A site that intersperses exposed leucines and valines with charged residues poses a double chemical problem: a binder must cover the nonpolar surface while leaving each charge a partner or access to water. Such a site, largely helical, lay on the addiction module antidote protein of the CC2985 family, from the Rhizobium/Agrobacterium group. All structures and binding effects described here were computed predictions, not measurements.

The target sequence was: MASSANLGQHLESYVDELVKSGRYNSRSEVLREGVRLVEEREKRLMVLDAALARGLADVEAGRFKPIEEVAARLKAKYAAMAKDGGK

The starting minibinder, with 76 residues and three helices, was: DDDDADARSDNFFAGVDELVALARLLGDDAAADGLIEYATNLDGSVSFREAMRFLVSFSRFLRRQRRRQLRRQRRQ

Backbone model:
Amino acid sequence: MASSANLGQHLESYVDELVKSGRYNSRSEVLREGVRLVEEREKRLMVLDAALARGLADVEAGRFKPIEEVAARLKAKYAAMAKDGGK
Amino acid sequence: DDDDADARSDNFFAGVDELVALARLLGDDAAADGLIEYATNLDGSVSFREAMRFLVSFSRFLRRQRRRQLRRQRRQ
């Protein structure tokens, strides 16, 4: 018996397209993966909220260092993540 | 000495990382690139307080964008 989840016209069309193209084996597979991605996003939002709350607490407590030191660390990270650092 | 390095400003770093990831998830690569450029070019002219306030405002902006995307289907 088919599930009664109703996605609306656009999303139903897109799900059908994904299954028809062979990218996914079934509608249920698409929906399961979609819910997993939502769960991951909600987890990341919680991490973000915690980081912002702690950063504001650092401001209130006077616990901070020169912002240019943090900026330099960020610069190094994003430079290392350059799209294709390979051969 | 090592304790000082470990205790400082990881929360700002983490905030930038998560906000960049959120902007890219929303398909707003311009917002993500803009945040990276802002955060990596900070100098002594911007205080830690000002930088944290910017991250909070940026988070509110992205969450409003997400809410707008989710509600688009209700327009008649």
């Amino acid at each position: 018996m088919a599930s009664s989840a109703n996605l609306g016209q656009h999303l139903e069309s897109y799900v059908d397209e994904l299954v028809k193209s062979g990218r996914y084996n079934s509608r249920s597979e698409v929906l399961r993966e979609g819910v997993r991605l939502v769960e991951e996003r909600e987890k990341r939002l919680m991490v973000l909220d915690a980081a912002l709350a702690r950063g504001l607490a650092d401001v209130e407590a006077g616990r901070f260092k020169p912002i240019e030191e943090v900026a330099a660390r960020l610069k190094a990270k994003y430079a290392a993540m350059a799209k294709d650092g390979g051969k | 000495d090592d304790d000082d390095a470990d205790a400082r400003s990881d929360n700002f770093f983490a905030g930038v990382d998560e906000l960049v990831a959120l902007a890219r998830l929303l398909g707003d690569d311009a917002a993500a690139d803009g945040l990276i450029e802002y955060a990596t070019n900070l100098d002594g002219s911007v205080s830690f307080r000002e930088a944290m306030r910017f991250l909070v405002s940026f988070s509110r902006f992205l969450r409003r964008q997400r809410r707008r995307q989710l509600r688009r289907q209700r327009r008649q």

Each design was made from, and compared with, the best one so far, termed the reference. Replacements always concern binder residues.

The first replacement, Gly15Ile, lay in helix 1, where glycine grazed target Leu48 and Ala51. Predicted binding was essentially unchanged, and the reference stayed. Isoleucine rested against target Ala51 and Leu52, but helix 3 lost contacts with target Leu52 and Ile67, perhaps cancelling the gain.

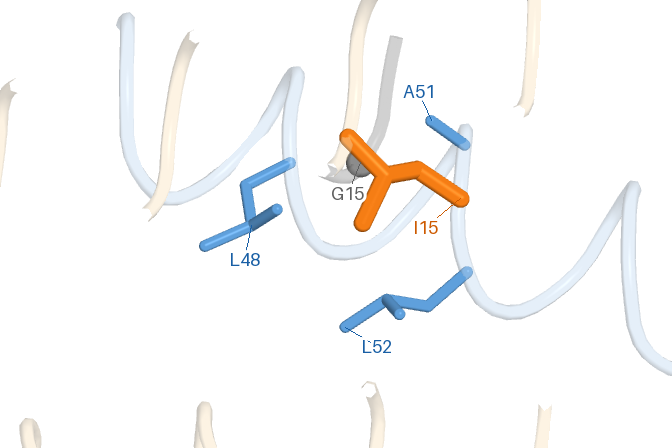
Gly15Ile is shown with the old residue in gray, the new in orange, and target Leu48, Ala51 and Leu52 in blue. Throughout, dashed lines are the polar contacts of just the one model drawn; the text counts only contacts that most of the models share.

In Ala14Leu/Glu18Trp/Arg63Pro, the original alanine skimmed target Ala51, the glutamate touched target Leu48, and the arginine formed a salt bridge with target Asp49. Predicted affinity decreased sharply. No reliable complex emerged; proline may have disrupted helix 3, although the bulkier helix 1 residues could also have contributed.

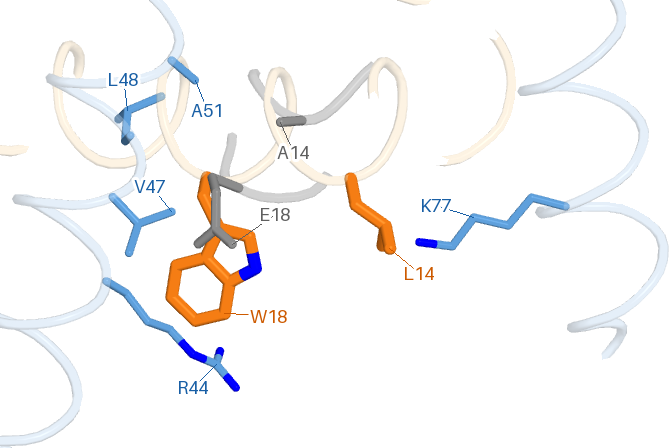
Glu18Trp and Ala14Leu are overlaid on the reference pose near target Arg44, Leu48 and Ala51.

Leu22Ala shortened a helix 1 side chain lying against target Leu45. The design was less likely to bind, by the model. Alanine scarcely reached target Leu45 and Leu48, suggesting that leucine's length was needed to cover this nonpolar patch.

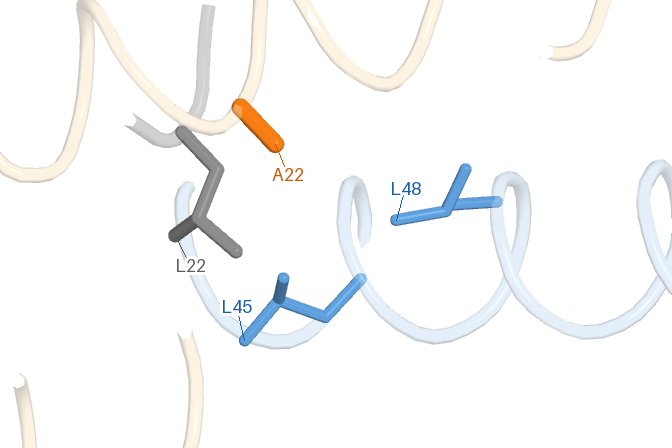
Leu22Ala appears beside target Leu45 and Leu48.

Ser9Tyr replaced a helix 1 serine in marginal contact with target Lys65. Predicted binding was reduced. Tyrosine spread across target Lys65, Glu69, Val70 and Arg73, so the added contacts did not explain the decline.

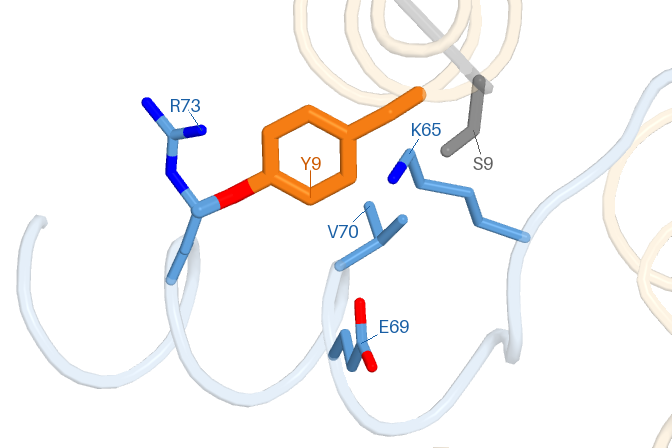
Ser9Tyr is drawn with target Lys65, Glu69, Val70 and Arg73.

Asn11Val/Leu25Ile/Gly44Ser changed an asparagine that touched target Arg54 and Gly55 and hydrogen-bonded to Asp58, a leucine against target Arg41, and a loop glycine near target Glu68. A large decrease in predicted affinity followed. The binder could not be placed reliably; a lost hydrogen bond, β-branching within helix 1 and a constrained loop were all possible causes.

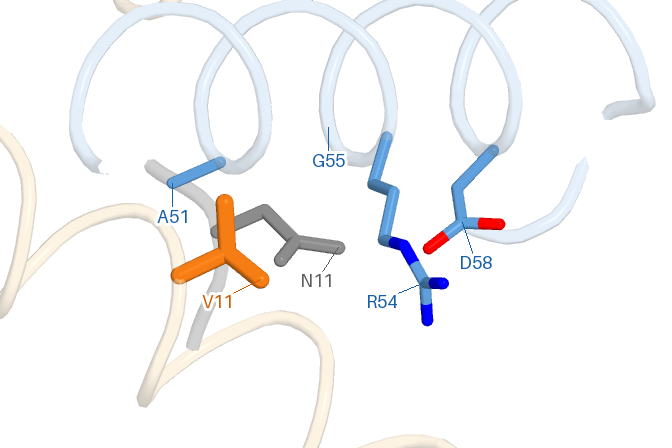
Asn11Val is shown among target Arg54, Gly55 and Asp58.

Ala5Tyr/Arg63Ala/Arg66Gln altered an alanine with no stable partner and two helix 3 arginines paired with target Asp49 and Glu42, the second also near target Arg41. Predicted binding was reduced. Both salt bridges vanished, while tyrosine and glutamine made only glancing contacts. Lost charge pairing plausibly outweighed any relief from repulsion by target Arg41.

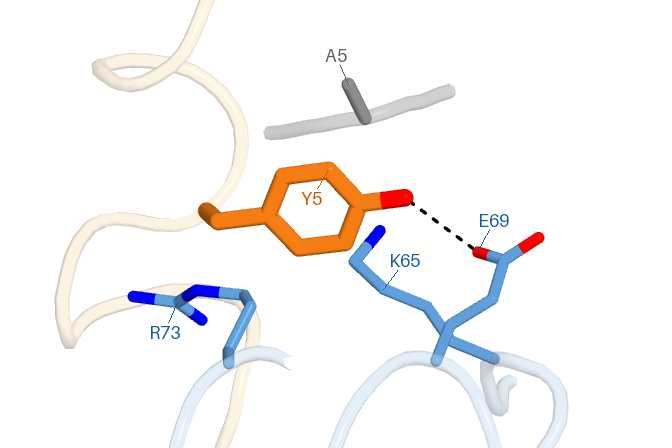
Ala5Tyr appears near target Lys65 and Arg73, with the old binder overlaid on the new pose.

Ala5Gln/Leu22Phe/Asp43Leu involved the same alanine, the leucine on target Leu45, and a loop aspartate brushing target Ile67 and Glu68. Predicted affinity decreased. Glutamine reached target Lys65, phenylalanine retained target Leu45, and the new leucine met target Ile67 and Ala71. Binder Ala51 lost target Ile67, but no single cause was evident.

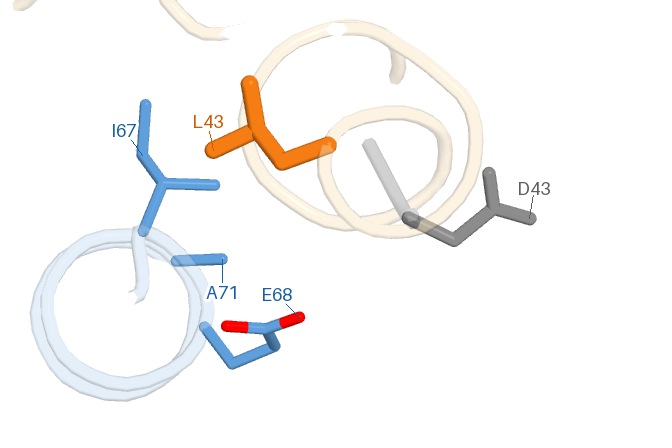
Asp43Leu is shown with target Ile67, Glu68 and Ala71.

Asp10Glu lengthened the helix 1 side chain that formed a salt bridge with target Arg73. By the model, binding became less likely. No dependable pose was obtained, but since charge was conserved, reach or geometry may have mattered.

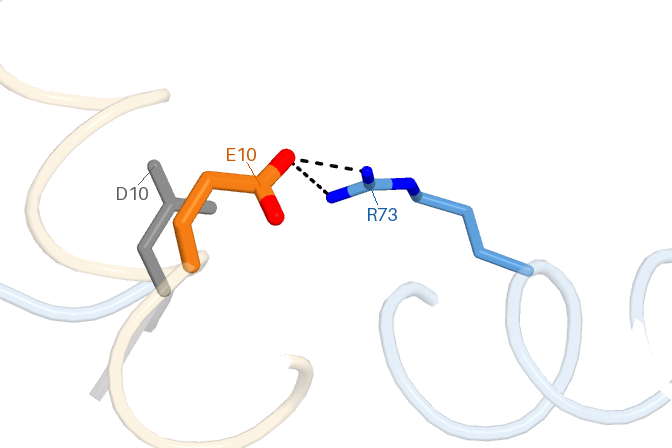
Asp10Glu is drawn beside target Arg73.

Phe48Asp exchanged a helix 3 ring nestled against target Val59, Phe64 and Ile67. Predicted binding was reduced. Aspartate kept the first two contacts but lost the third, and binder Arg66 parted from target Glu42. Stripping water from a carboxylate in nonpolar surroundings was probably costly.

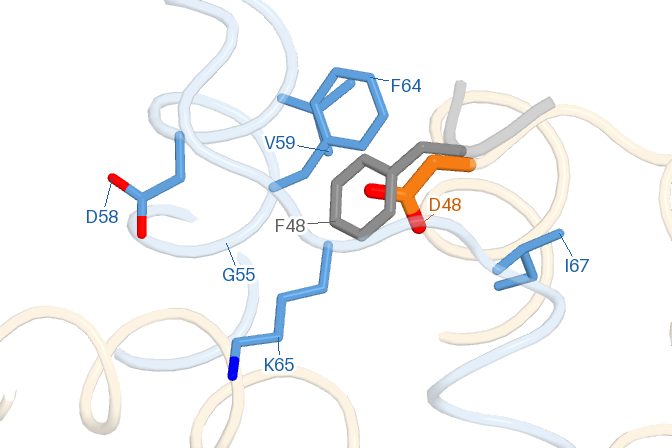
Phe48Asp appears among target Val59, Phe64 and Ile67.

Arg8Ala/Phe13Ile/Leu25Ser spanned helix 1, where the arginine had no steady partner, the phenylalanine touched target Arg73, Leu74 and Lys77, and the leucine touched target Arg41. Predicted affinity increased, and this design became the reference. Alanine settled against target Asp58, Arg63 and Phe64, isoleucine covered target Val70, Arg73 and Leu74, and serine hydrogen-bonded to target Arg41. Binder Asp4 and Ala5 also gained contacts. Removing a bulky cation near target Arg63 may have let the helix approach that loop, although none of the replacements was tested alone.

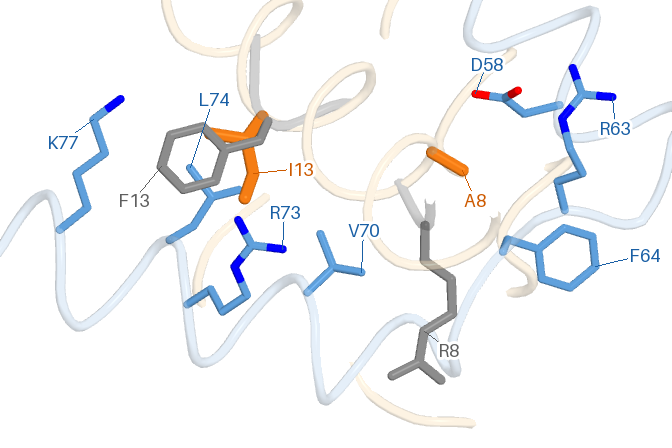
Arg8Ala and Phe13Ile are shown with target Asp58, Arg63, Phe64, Val70, Arg73 and Leu74.

Glu18Trp/Phe48Met/Arg49Ala replaced a glutamate paired with target Arg44, the ring on target Val59, Phe64 and Ile67, and an arginine paired with target Glu60. Predicted binding was greatly reduced. Methionine kept the ring's partners and tryptophan lay against target Arg44 and Leu48, but alanine made little contact. Losing both salt bridges offered a likely, though unisolated, explanation.

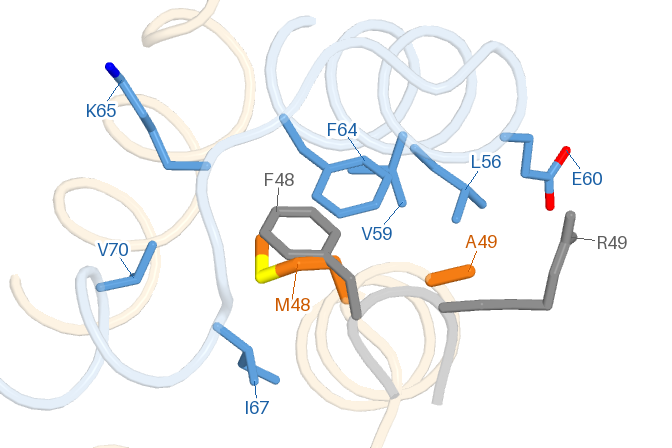
Phe48Met and Arg49Ala appear with target Val59, Glu60, Phe64 and Ile67.

In Phe12Leu/Gly15Lys/Ile36Tyr, the original phenylalanine contacted target Ile67, Val70 and Leu74, the glycine skirted target Leu48, Ala51 and Leu52, and the helix 2 isoleucine met target Tyr78. The model rated this design far less likely to bind. It yielded no trustworthy arrangement; a charge facing nonpolar residues, the missing ring or crowding by tyrosine could each have been responsible.

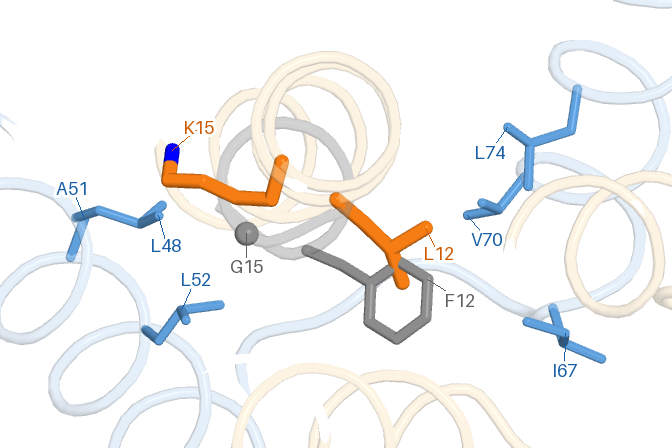
Gly15Lys and Phe12Leu are drawn with target Ala51, Leu52, Ile67, Val70 and Leu74.

Ile13Val/Asp17Asn/Val56Arg altered the isoleucine on target Val70, Arg73 and Leu74, an aspartate linked to target Lys77 and Tyr78, and a helix 3 valine on target Leu56. Predicted affinity decreased. The new valine retained only target Leu74, asparagine kept the hydrogen bond to target Tyr78 without the salt bridge to Lys77, and arginine shifted to target Leu52. Thinner packing and poorer charge matching probably combined.

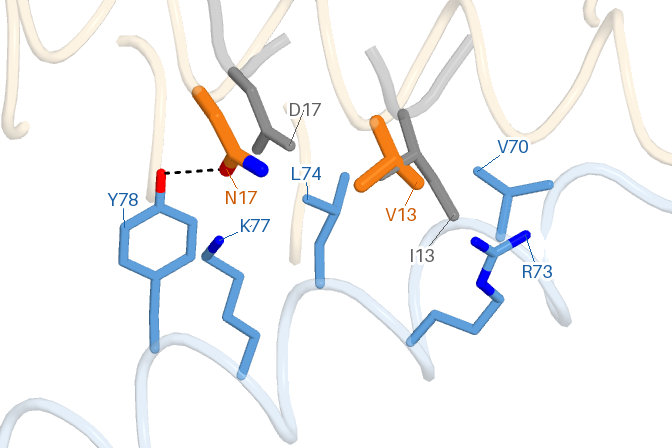
Ile13Val and Asp17Asn are shown near target Leu74, Lys77 and Tyr78.

Ala5Glu/Ala8Tyr/Val16Thr changed two alanines along the target's Arg63 to Lys65 loop and a valine on target Leu74. Predicted binding was about the same, so the reference was kept. Glutamate paired with target Lys65, while tyrosine and threonine retained their predecessors' partners. Binder Phe12 lost target Ile67 and Leu74, possibly offsetting the new salt bridge.

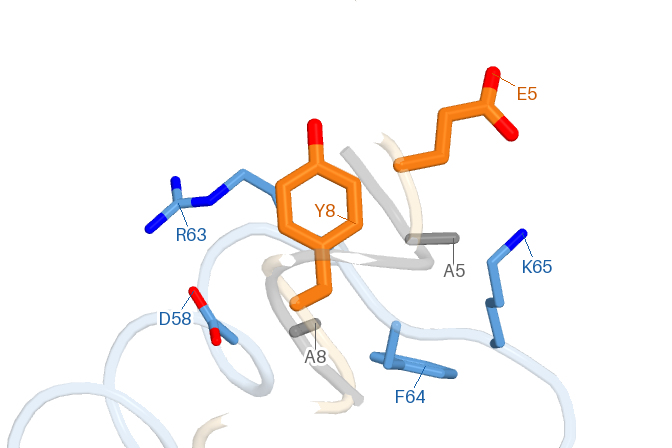
Ala8Tyr and Ala5Glu appear with target Asp58, Arg63, Phe64 and Lys65.

Asn11Ser shortened a helix 1 residue that hydrogen-bonded to target Arg54 and Asp58. There was no appreciable change in predicted affinity, and asparagine was retained. Serine made only faint contacts, suggesting that these hydrogen bonds offered little advantage over bonds to water.

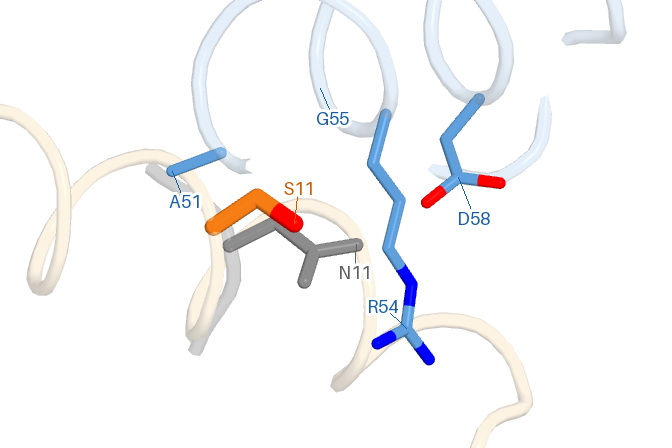
Asn11Ser is drawn among target Ala51, Arg54, Gly55 and Asp58.

Gly15Ile was tried again in the current reference, whose glycine lightly touched target Leu48, Ala51 and Leu52. Predicted binding was improved, and the replacement was carried forward. As before, isoleucine covered target Ala51 and Leu52 while binder Leu55 lost the latter. This time, however, helix 3 kept its contacts with target Ile67, and binder Asn11 gained a hydrogen bond to the backbone of target Ala51. The benefit of filling this space apparently depended on how the surrounding interface was seated.

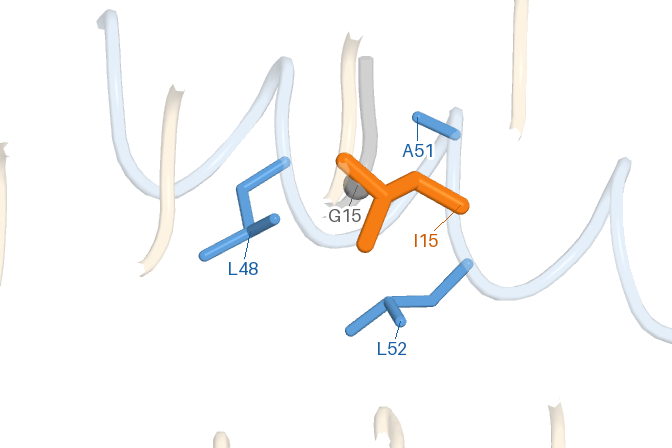
Gly15Ile is shown beside target Leu48, Ala51 and Leu52.

The best design overall, Arg8Ala/Phe13Ile/Gly15Ile/Leu25Ser, had greatly improved predicted binding relative to the start. Its sequence was: DDDDADAASDNFIAIVDELVALARSLGDDAAADGLIEYATNLDGSVSFREAMRFLVSFSRFLRRQRRRQLRRQRRQ

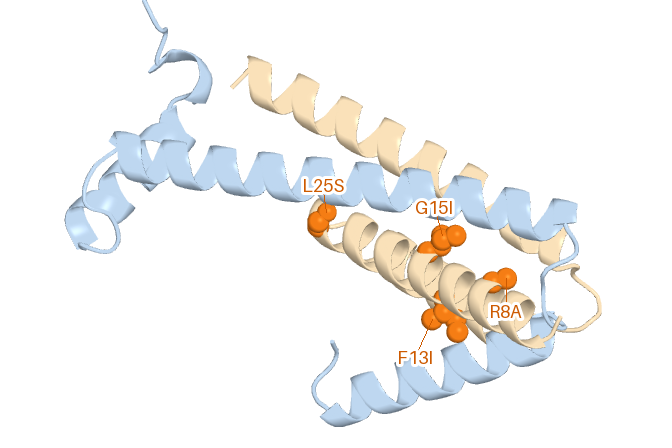
The final complex shows the target in pale blue, the binder in pale orange, and side chains differing from the start as orange spheres.

The predictions favored a continuous nonpolar face. Binder Phe12, Ile13 and Val16 covered the target around Val70 and Leu74; binder Ile15, Leu19 and Leu22 followed target Leu45 to Leu52; and binder Phe48, Met52 and Val56 spanned target Leu52 to Ile67. Complementary charges bordered this face, with binder Asp10, Asp17, Glu18, Arg49, Arg63 and Arg66 meeting target Arg73, Lys77, Arg44, Glu60, Asp49 and Glu42, respectively, although most were altered only in combination. Binder position 8 accommodated alanine or tyrosine and position 11 asparagine or serine, while isoleucine at 15 helped only alongside Arg8Ala/Phe13Ile/Leu25Ser. The predictions disfavored trimming binder Leu22, lengthening Asp10, placing tyrosine at 9 or a carboxylate at 48, and combinations that removed the bordering salt bridges.